The target, a DUF3768 domain-containing protein from Pontibacterium: MNERTELIRKYNDSFRSRVADPIACQHLIDADLLHIHFTVGIGALTGGGPGYLEILGAVQNAEISEGNDPYGEHDFGAFEHKGAKCYWKFDYYDKLKARGSEDPADLDLTLRVLTIMLASEY

The starting binder, a nanobody: QVQLQESGGGLVQAGGSLRLSCVASGRIDSDYFMVWFRQAPGKERKFVAAIDDGGTKYAESVKGRFTISRDNAKNTVHLQMNSLKPEDTAVYYCHSVEMEWIRWYWGKGTQVTVSS

The predicted pose of the binder on its target:
């Protein structure tokens, strides 16, 4: 759509494509670019341990429905995991995680928080 | 880096109560969460209860009888188990996931035995 939205989408897609790779994901976390949050429902669903990597793989591979992406940012998606309907969602914060980012297209100003949750927790 | 130690297990009659504790040592970030799982002999490990900054969740079989709570000052999570039933007999495991990096930790477990 516009140049700013395309850049935001590009970053969201780039980050999501790396979440199931422990080395690449760690680089994003160490650079203060990404934080991953699992809800209590996801903790229950995964069975612990390696289950968290499995659900990150599902998030990485999830398709984005046009109906769930009205602004074209690729910041939200639905997927099924172990028979449960789940959502993933990016939120854009400042580096202190105190308020929303002033510019989600600027990686130096933005901490992306990827939340993975049950649909019932949305 | 993180070590989890469970305590409070034991033998109790049906209808009784036990309070499990899980103490975390090592570096703990403020945005972690804690999960209790249990494993009966010959069965798969099953979710019991979880807690994080945003709330709590319970397995249906324990709702109303078990209460999970957290003391952040002591890096400790408790599981208050009331109205215990023989089917609650299991090894109870404390589990944690470090939210900033996908690392998970397990305790060694504590045995809970409920006699009829």
């Amino acid at each position: 759509m516009n140049e700013r939205t395309e850049l935001i989408r590009k970053y969201n897609d780039s980050f999501r494509s790396r979440v199931a790779d422990p080395i690449a994901c760690q680089h994003l976390i160490d650079a203060d670019l990404l934080h991953i949050h699992f809800t209590v429902g996801i903790g229950a669903l995964t069975g612990g341990g390696p289950g968290y990597l499995e659900i990150l793989g599902a998030v990485q591979n999830a398709e984005i429905s046009e109906g769930n992406d009205p602004y074209g940012e690729h910041d939200f998606g639905a997927f099924e995991h172990k028979g449960a309907k789940c959502y993933w969602k990016f939120d854009y914060y400042d580096k202190l995680k105190a308020r929303g980012s002033e510019d989600p297209a600027d990686l130096d100003l933005t901490l992306r928080v990827l939340t993975i949750m049950l649909a019932s927790e949305y | 880096q993180v070590q989890l130690q469970e305590s409070g297990g034991g033998l109790v009659q049906a209808g009784g109560s036990l309070r499990l504790s899980c103490v975390a040592s090592g570096r703990i970030d403020s945005d972690y969460f804690m999960v209790w799982f249990r494993q009966a002999p010959g069965k798969e490990r099953k979710f019991v209860a979880a807690i994080d900054d945003g709330g709590t969740k319970y397995a249906e079989s324990v709702k109303g009888r078990f209460t999970i709570s957290r003391d952040n000052a002591k890096n400790t999570v408790h599981l208050q188990m009331n109205s215990l039933k023989p089917e609650d007999t299991a090894v109870y495991y404390c589990h944690s996931v470090e939210m900033e990096w996908i690392r998970w930790y397990w305790g060694k477990g504590t045995q809970v035995t409920v006699s009829s």

The site includes a target strand carrying His35, His37 and Phe38, a helical stretch around Val40, and a glycine-rich loop leading to Tyr52 and Leu53, with the target's Lys97 also within reach. Residues are numbered sequentially along each chain, without an antibody numbering scheme. All structures and outcomes here are computed predictions, plausible but unconfirmed by experiment. Each trial edits the running best, which at first is the starting nanobody.

What happens with leucine in place of Phe33, a CDR1 residue that rests against the target's Phe38, Gly43 and Tyr52?

Prediction: The edit is predicted to stabilize the complex greatly, and this design becomes the running best. Leucine keeps the target's Phe38 and Tyr52 and trades Gly43 for Thr39 and Val40, while binder Val97 also reaches Phe38. The smaller hydrophobic side chain probably lets the surfaces settle together more closely.

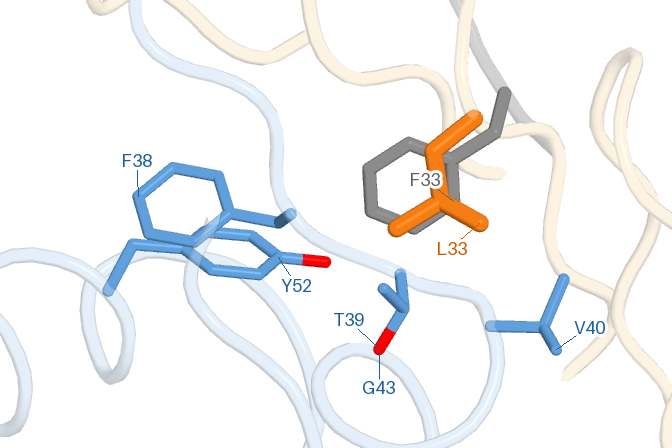
Leucine in place of Phe33 beside target Phe38, Val40 and Tyr52, with the old side chain gray, the new one orange and target residues blue. Dashes in these pictures mark polar contacts in a single prediction; the text counts only contacts that most of the models share.

What about glutamine in place of Leu33, glycine in place of Asp52 and methionine in place of Trp104? Leu33 and CDR2's Asp52 both touch target Val40, and CDR3's Trp104 covers target Gly49, Pro50 and Leu53.

Prediction: A large predicted loss follows. The nanobody can no longer be placed reliably, so there are no new contacts to read. Weakening several packing sites together may be the cause, but no single edit can be blamed.

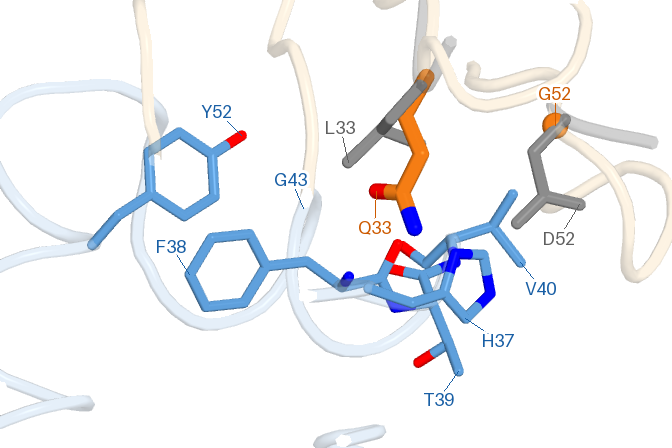
Glutamine in place of Leu33 and glycine in place of Asp52, laid onto the earlier pose near target Phe38 and Val40.

How does the design fare with phenylalanine in place of Leu33, isoleucine in place of Val35 and phenylalanine in place of Trp101? Leu33 sits on the target's Phe38 patch, nearby Val35 grazes target Tyr52, and CDR3's Trp101 meets target Gln26 and Ile29.

Prediction: Predicted stability is about the same, and the running best stands. Phe33 touches target Phe38 and Val40, Ile35 reaches target Gly43, and Phe101 retains target Ile29. Since this reverses the first edit without an evident cost, the other edits may compensate.

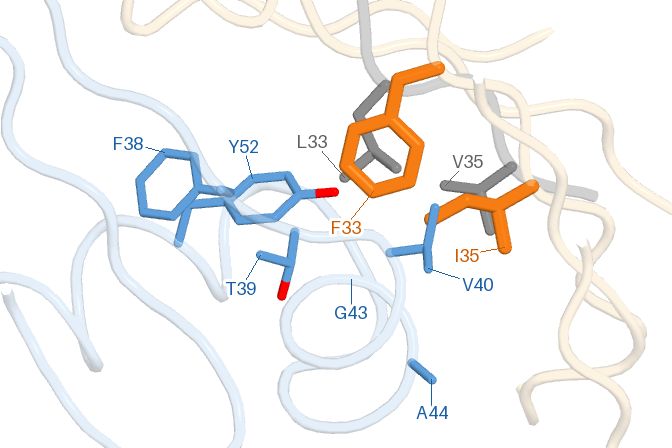
Phenylalanine in place of Leu33 and isoleucine in place of Val35, with target Phe38, Val40 and Gly43.

What comes of glutamate in place of Met34, aspartate in place of Met99 and asparagine in place of Glu100? Met34 in CDR1 has no lasting contact with the target. In CDR3, Met99 leans on target His37, and Glu100 brushes target Ile29 and His35.

Prediction: This is a predicted gain, and all three edits are carried forward. Asp99 hydrogen-bonds to target His37 and Asn100 to target His35, while Glu34 finds no steady partner. Short polar side chains plausibly suit these histidines, which can donate or accept hydrogen bonds, though the trial isolates none of the edits.

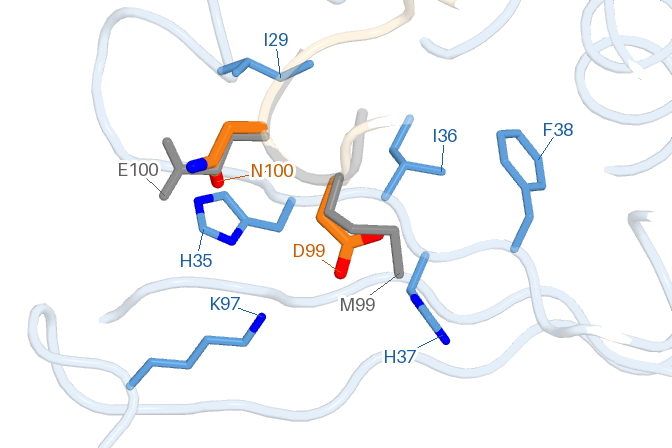
Aspartate in place of Met99 and asparagine in place of Glu100, with target His35, His37 and Lys97.

Does it matter if CDR2 has arginine in place of Gly54 and alanine in place of Gly55? The first glycine has no steady partner, and the second only skims target Val40.

Prediction: The pair is predicted to stabilize the complex and joins the running best. Arg54 just reaches target Tyr93, Ala55 still skims Val40, and binder Ile102 loses target Ile29. These contacts do not explain the gain; replacing two flexible glycines may steady the loop.

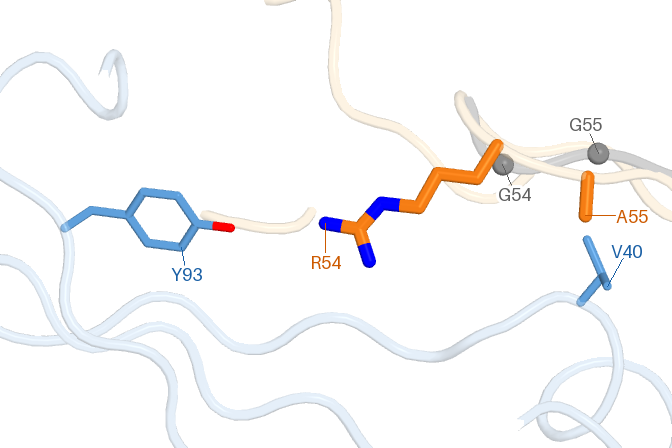
Arginine in place of Gly54 and alanine in place of Gly55, with target Val40 and Tyr93.

What follows from alanine in place of Leu33 and arginine in place of His95? Leu33 now contacts target Phe38, Thr39 and Val40. His95 in CDR3 lies against target Gly48 and Tyr52, hydrogen-bonding to that tyrosine and to the target's Gly49 backbone.

Prediction: The edits are predicted to destabilize the complex severely, and no dependable binding arrangement emerges. Alanine may leave a cavity, and arginine may be too long for the space beside the loop.

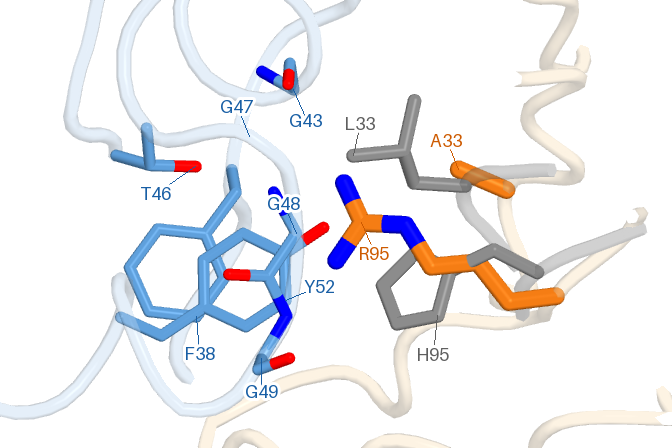
Alanine in place of Leu33 and arginine in place of His95, laid onto the earlier pose near target Phe38, Gly49 and Tyr52.

What if there is glutamine in place of Asp99 and phenylalanine in place of Trp104? In the running best, Asp99 bonds to target His37, pairs backbones with target Ile36 and forms a salt bridge with target Lys97. Trp104 spans target Gly49, Pro50, Tyr52 and Leu53.

Prediction: The result is a predicted loss. Gln99 keeps the His37 bond and adds target Phe38, but gives up Ile36 and Lys97. Phe104 misses Pro50, and binder His95 and Trp106 each lose a hydrogen bond. The smaller ring may loosen the hold on the loop, though either edit could contribute.

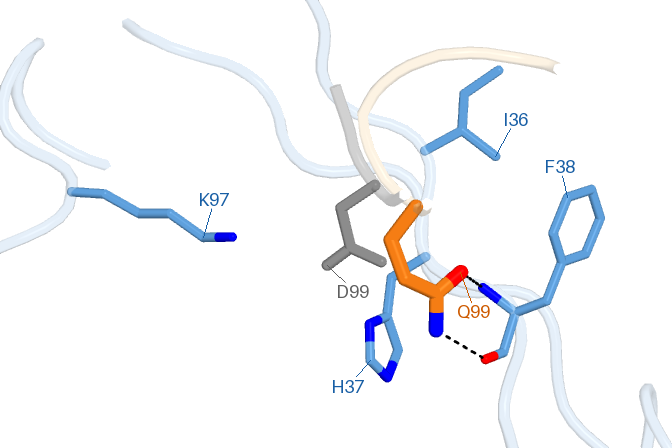
Glutamine in place of Asp99, with target Ile36, His37, Phe38 and Lys97.

How does CDR1 respond to lysine in place of Asp31 and phenylalanine in place of Leu33? Asp31 makes a salt bridge with target Lys97, and Leu33 lies along target Phe38 to Val40.

Prediction: The predicted loss is large. Lys31 holds no steady contact, Phe33 returns to its starting partners, and binder Asp52 leaves target His37. Putting a positive charge near Lys97 probably adds to the cost of phenylalanine seen in the first trial.

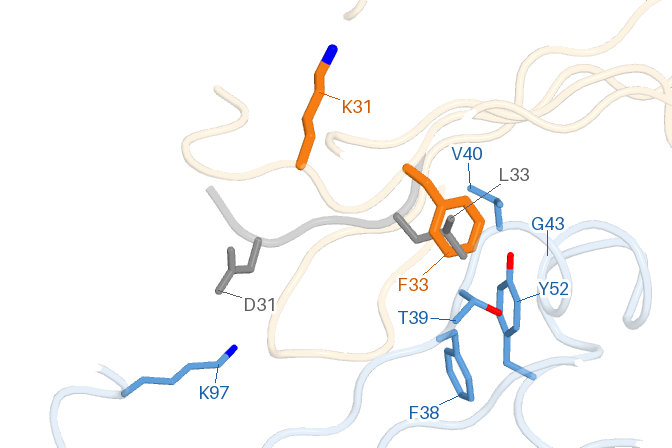
Lysine in place of Asp31 and phenylalanine in place of Leu33, with target Phe38, Tyr52 and Lys97.

What is the effect of serine in place of Ala55, which lightly touches target Val40?

Prediction: The modelled complex is about as stable as before, so alanine stays. Serine makes the same faint contact, suggesting that its hydroxyl has little to do at this edge of the interface.

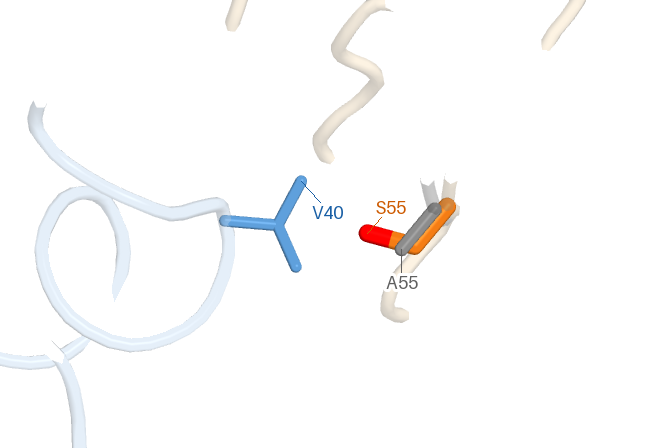
Serine in place of Ala55, beside target Val40.

What about leucine in place of Lys57 and lysine in place of Asp99? Lys57 in CDR2 stretches across target Val40, Gly41 and Ala44, while Asp99 engages target Ile36, His37 and Lys97.

Prediction: Essentially no change is predicted, and neither edit is kept. Leu57 touches only Val40, and Lys99 only rests on His37. The lost contacts do not explain so even a result. Asp99's salt bridge may matter less than it appears to, or leucine may offset its removal.

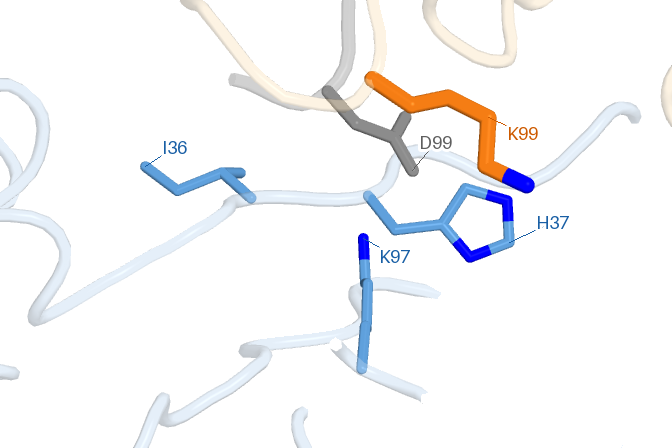
Lysine in place of Asp99, with target Ile36, His37 and Lys97.

What happens with isoleucine in place of Leu33 and tyrosine in place of Trp101? The leucine fits against target Phe38, Thr39 and Val40, and the tryptophan against target Gln26.

Prediction: Together they are predicted to destabilize the complex strongly. Tyr101 keeps Gln26, but Ile33 only grazes its neighbours, and binder Asp52 and His95 lose hydrogen bonds to target His37 and Tyr52, despite new bonds from CDR3 to the strand. Isoleucine branches nearer the backbone than leucine and may fit poorly, although its effect is not isolated.

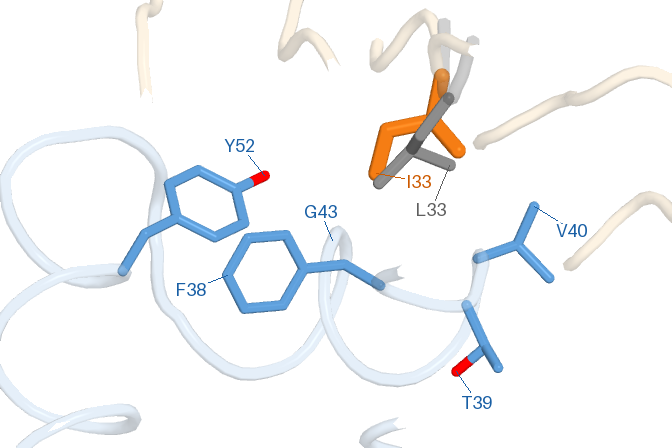
Isoleucine in place of Leu33, with target Phe38, Thr39, Val40 and Tyr52.

How do glutamate in place of Asp31, tryptophan in place of Asp52 and tyrosine in place of Asp99 fare? Asp31 and Asp99 pair with target Lys97, and Asp52 and Asp99 hydrogen-bond to target His37.

Prediction: They bring a large predicted loss. Glu31 scarcely reaches Lys97, and both aromatic rings lie against His37 without hydrogen-bonding to it. Added bulk seems a poor substitute for this network of short acidic side chains.

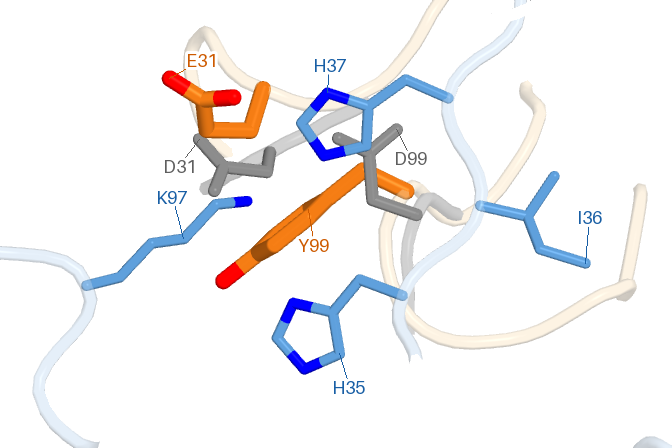
Tyrosine in place of Asp99 and glutamate in place of Asp31, with target His35, His37 and Lys97.

What results from phenylalanine in place of Leu33, glycine in place of Asn100 and phenylalanine in place of Trp104? The old residues touch the target's Phe38 patch, His35 and the stretch around Pro50, respectively.

Prediction: Predicted stability falls sharply. Phe33 shifts toward target Gly43 and Tyr52, and Phe104 loses target Pro50 and Leu53. Gly100 bonds through its backbone to target His35 and Ile36, which apparently cannot make up for the altered packing.

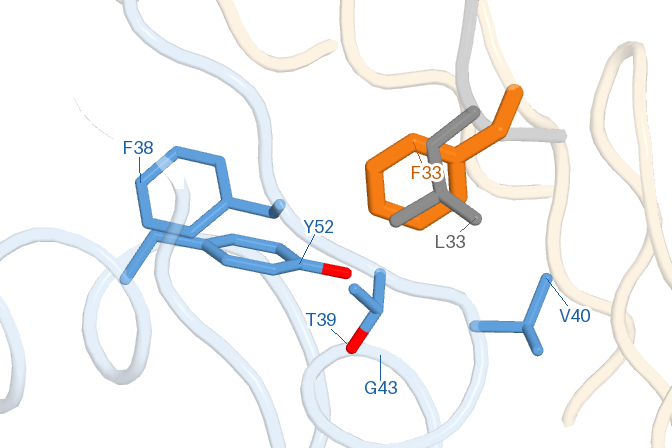
Phenylalanine in place of Leu33, with target Phe38, Gly43 and Tyr52.

What does phenylalanine in place of His95 do alone? The histidine touches target Gly48 and hydrogen-bonds to the target's Tyr52 and Gly49 backbone.

Prediction: This one edit is predicted to destabilize the complex greatly. Phenylalanine touches all three residues but makes neither bond, and binder Trp106 loses its own bond to Gly49. The position likely needs histidine's compact ring with its polar nitrogens.

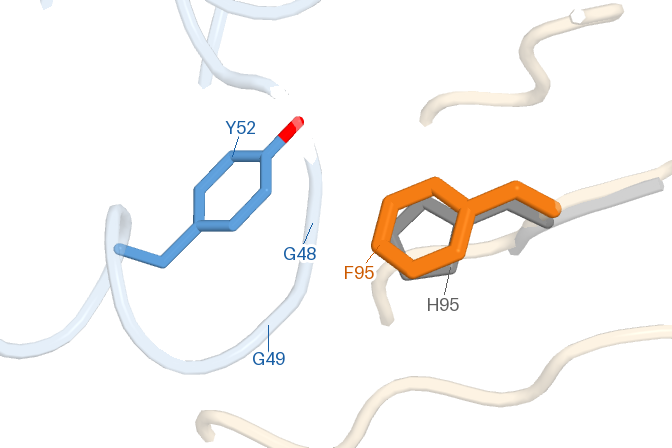
Phenylalanine in place of His95, with target Gly48, Gly49 and Tyr52.

What if the binder has serine in place of Asp31, proline in place of Ala50 and phenylalanine in place of Trp104? Asp31 pairs with target Lys97, CDR2's Ala50 meets target Val40, and Trp104 covers target Pro50 and its neighbours.

Prediction: There is a large predicted loss, and the binder's position becomes uncertain. Serine cannot form a salt bridge, proline may distort the binder's strand, and phenylalanine offers less surface, so any of them could be responsible.

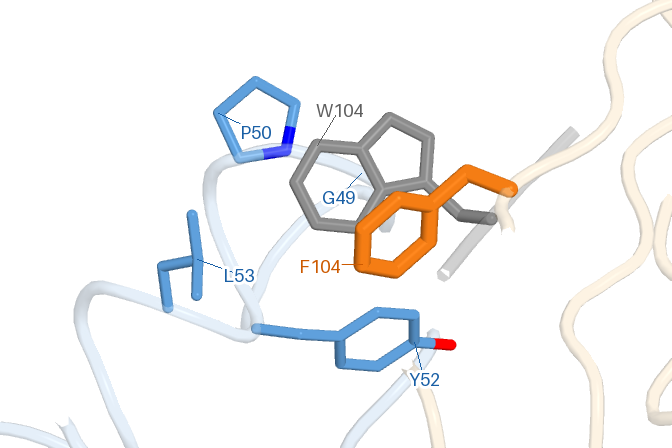
Phenylalanine in place of Trp104, with target Gly49, Pro50, Tyr52 and Leu53.

What comes of tyrosine in place of Asp52, leucine in place of Lys57 and leucine in place of Asp99? Both aspartates hydrogen-bond to target His37, and the lysine lies along target Val40, Gly41 and Ala44.

Prediction: The combination is predicted to destabilize the complex. The new tyrosine makes only glancing contacts, Leu57 keeps just Val40, and Leu99 rests on target His37 and Phe38. Depriving His37 of both hydrogen bonds is a plausible cause.

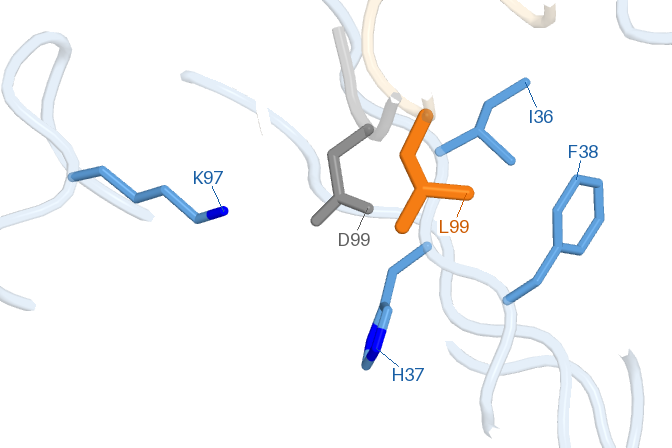
Leucine in place of Asp99, with target Ile36, His37, Phe38 and Lys97.

And what of arginine in place of Lys57, on that same target surface of Val40, Gly41 and Ala44?

Prediction: Predicted stability holds roughly level, and lysine remains. Arginine keeps Val40 and Gly41 but not Ala44, suggesting that either long, positive side chain serves here.

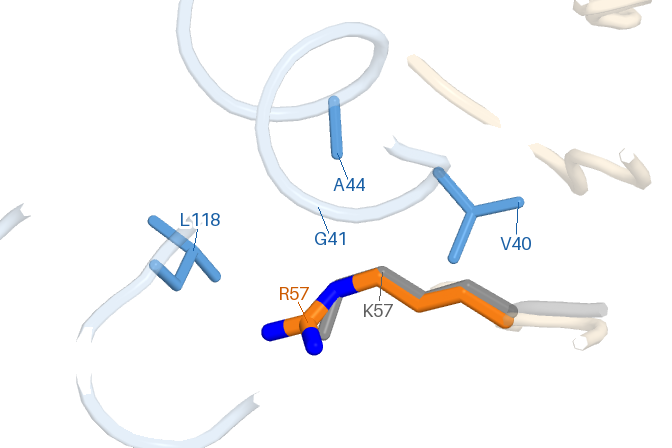
Arginine in place of Lys57, with target Val40, Gly41, Ala44 and Leu118.

How does the complex respond to serine in place of Leu33, glycine in place of Ala50 and glycine in place of Asp52? All three old residues touch target Val40.

Prediction: A large loss is predicted. Ser33 hydrogen-bonds to the target's Phe38 backbone, but the glycines hardly reach Val40. One new bond probably cannot repay stripping away the side chains around that valine.

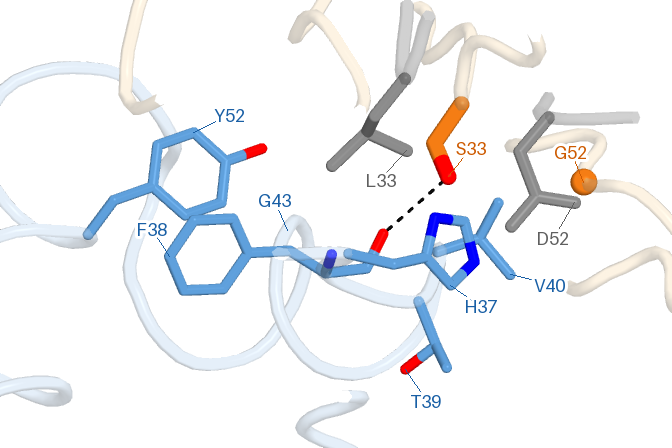
Serine in place of Leu33 and glycine in place of Asp52, with target His37, Phe38 and Val40.

The best design overall, a large predicted gain over the start: QVQLQESGGGLVQAGGSLRLSCVASGRIDSDYLEVWFRQAPGKERKFVAAIDDRATKYAESVKGRFTISRDNAKNTVHLQMNSLKPEDTAVYYCHSVEDNWIRWYWGKGTQVTVSS

It carries Leu33, Glu34, Arg54, Ala55, Asp99 and Asn100 from the first, fourth and fifth trials, and its interface is modelled with confidence.

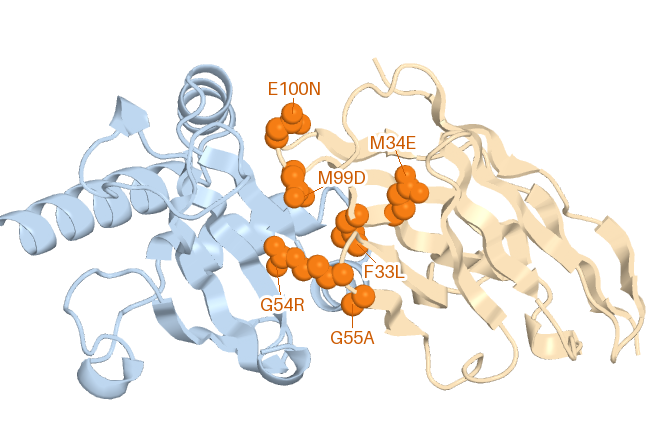
The whole final complex, with the target pale blue, the binder pale orange and side chains that differ from the start as orange spheres.

Against this target, the predictions favor leucine at binder position 33 to fit the target's Phe38 to Val40, with binder Ala50 and Asp52 closing around that valine. At the target's glycine-rich loop and Tyr52, they favor a hydrogen-bonding histidine at 95 and a broad tryptophan at 104. Near the target's His35, His37 and Lys97, they favor short polar side chains: aspartate at 31, 52 and 99, and asparagine at 100, although 99 tolerates lysine when 57 is leucine. Arg54 and Ala55 are favored as a pair, with some freedom at 55 and 57.

Only the preferences for Leu33 and His95 rest on single edits; the others are inferred from combinations. The predictions argue against a nonpolar ring at 95, tiny or polar side chains at 33, a smaller residue at 104, losing the salt bridge at 31, and trading the hydrogen bonds to target His37 for bulk.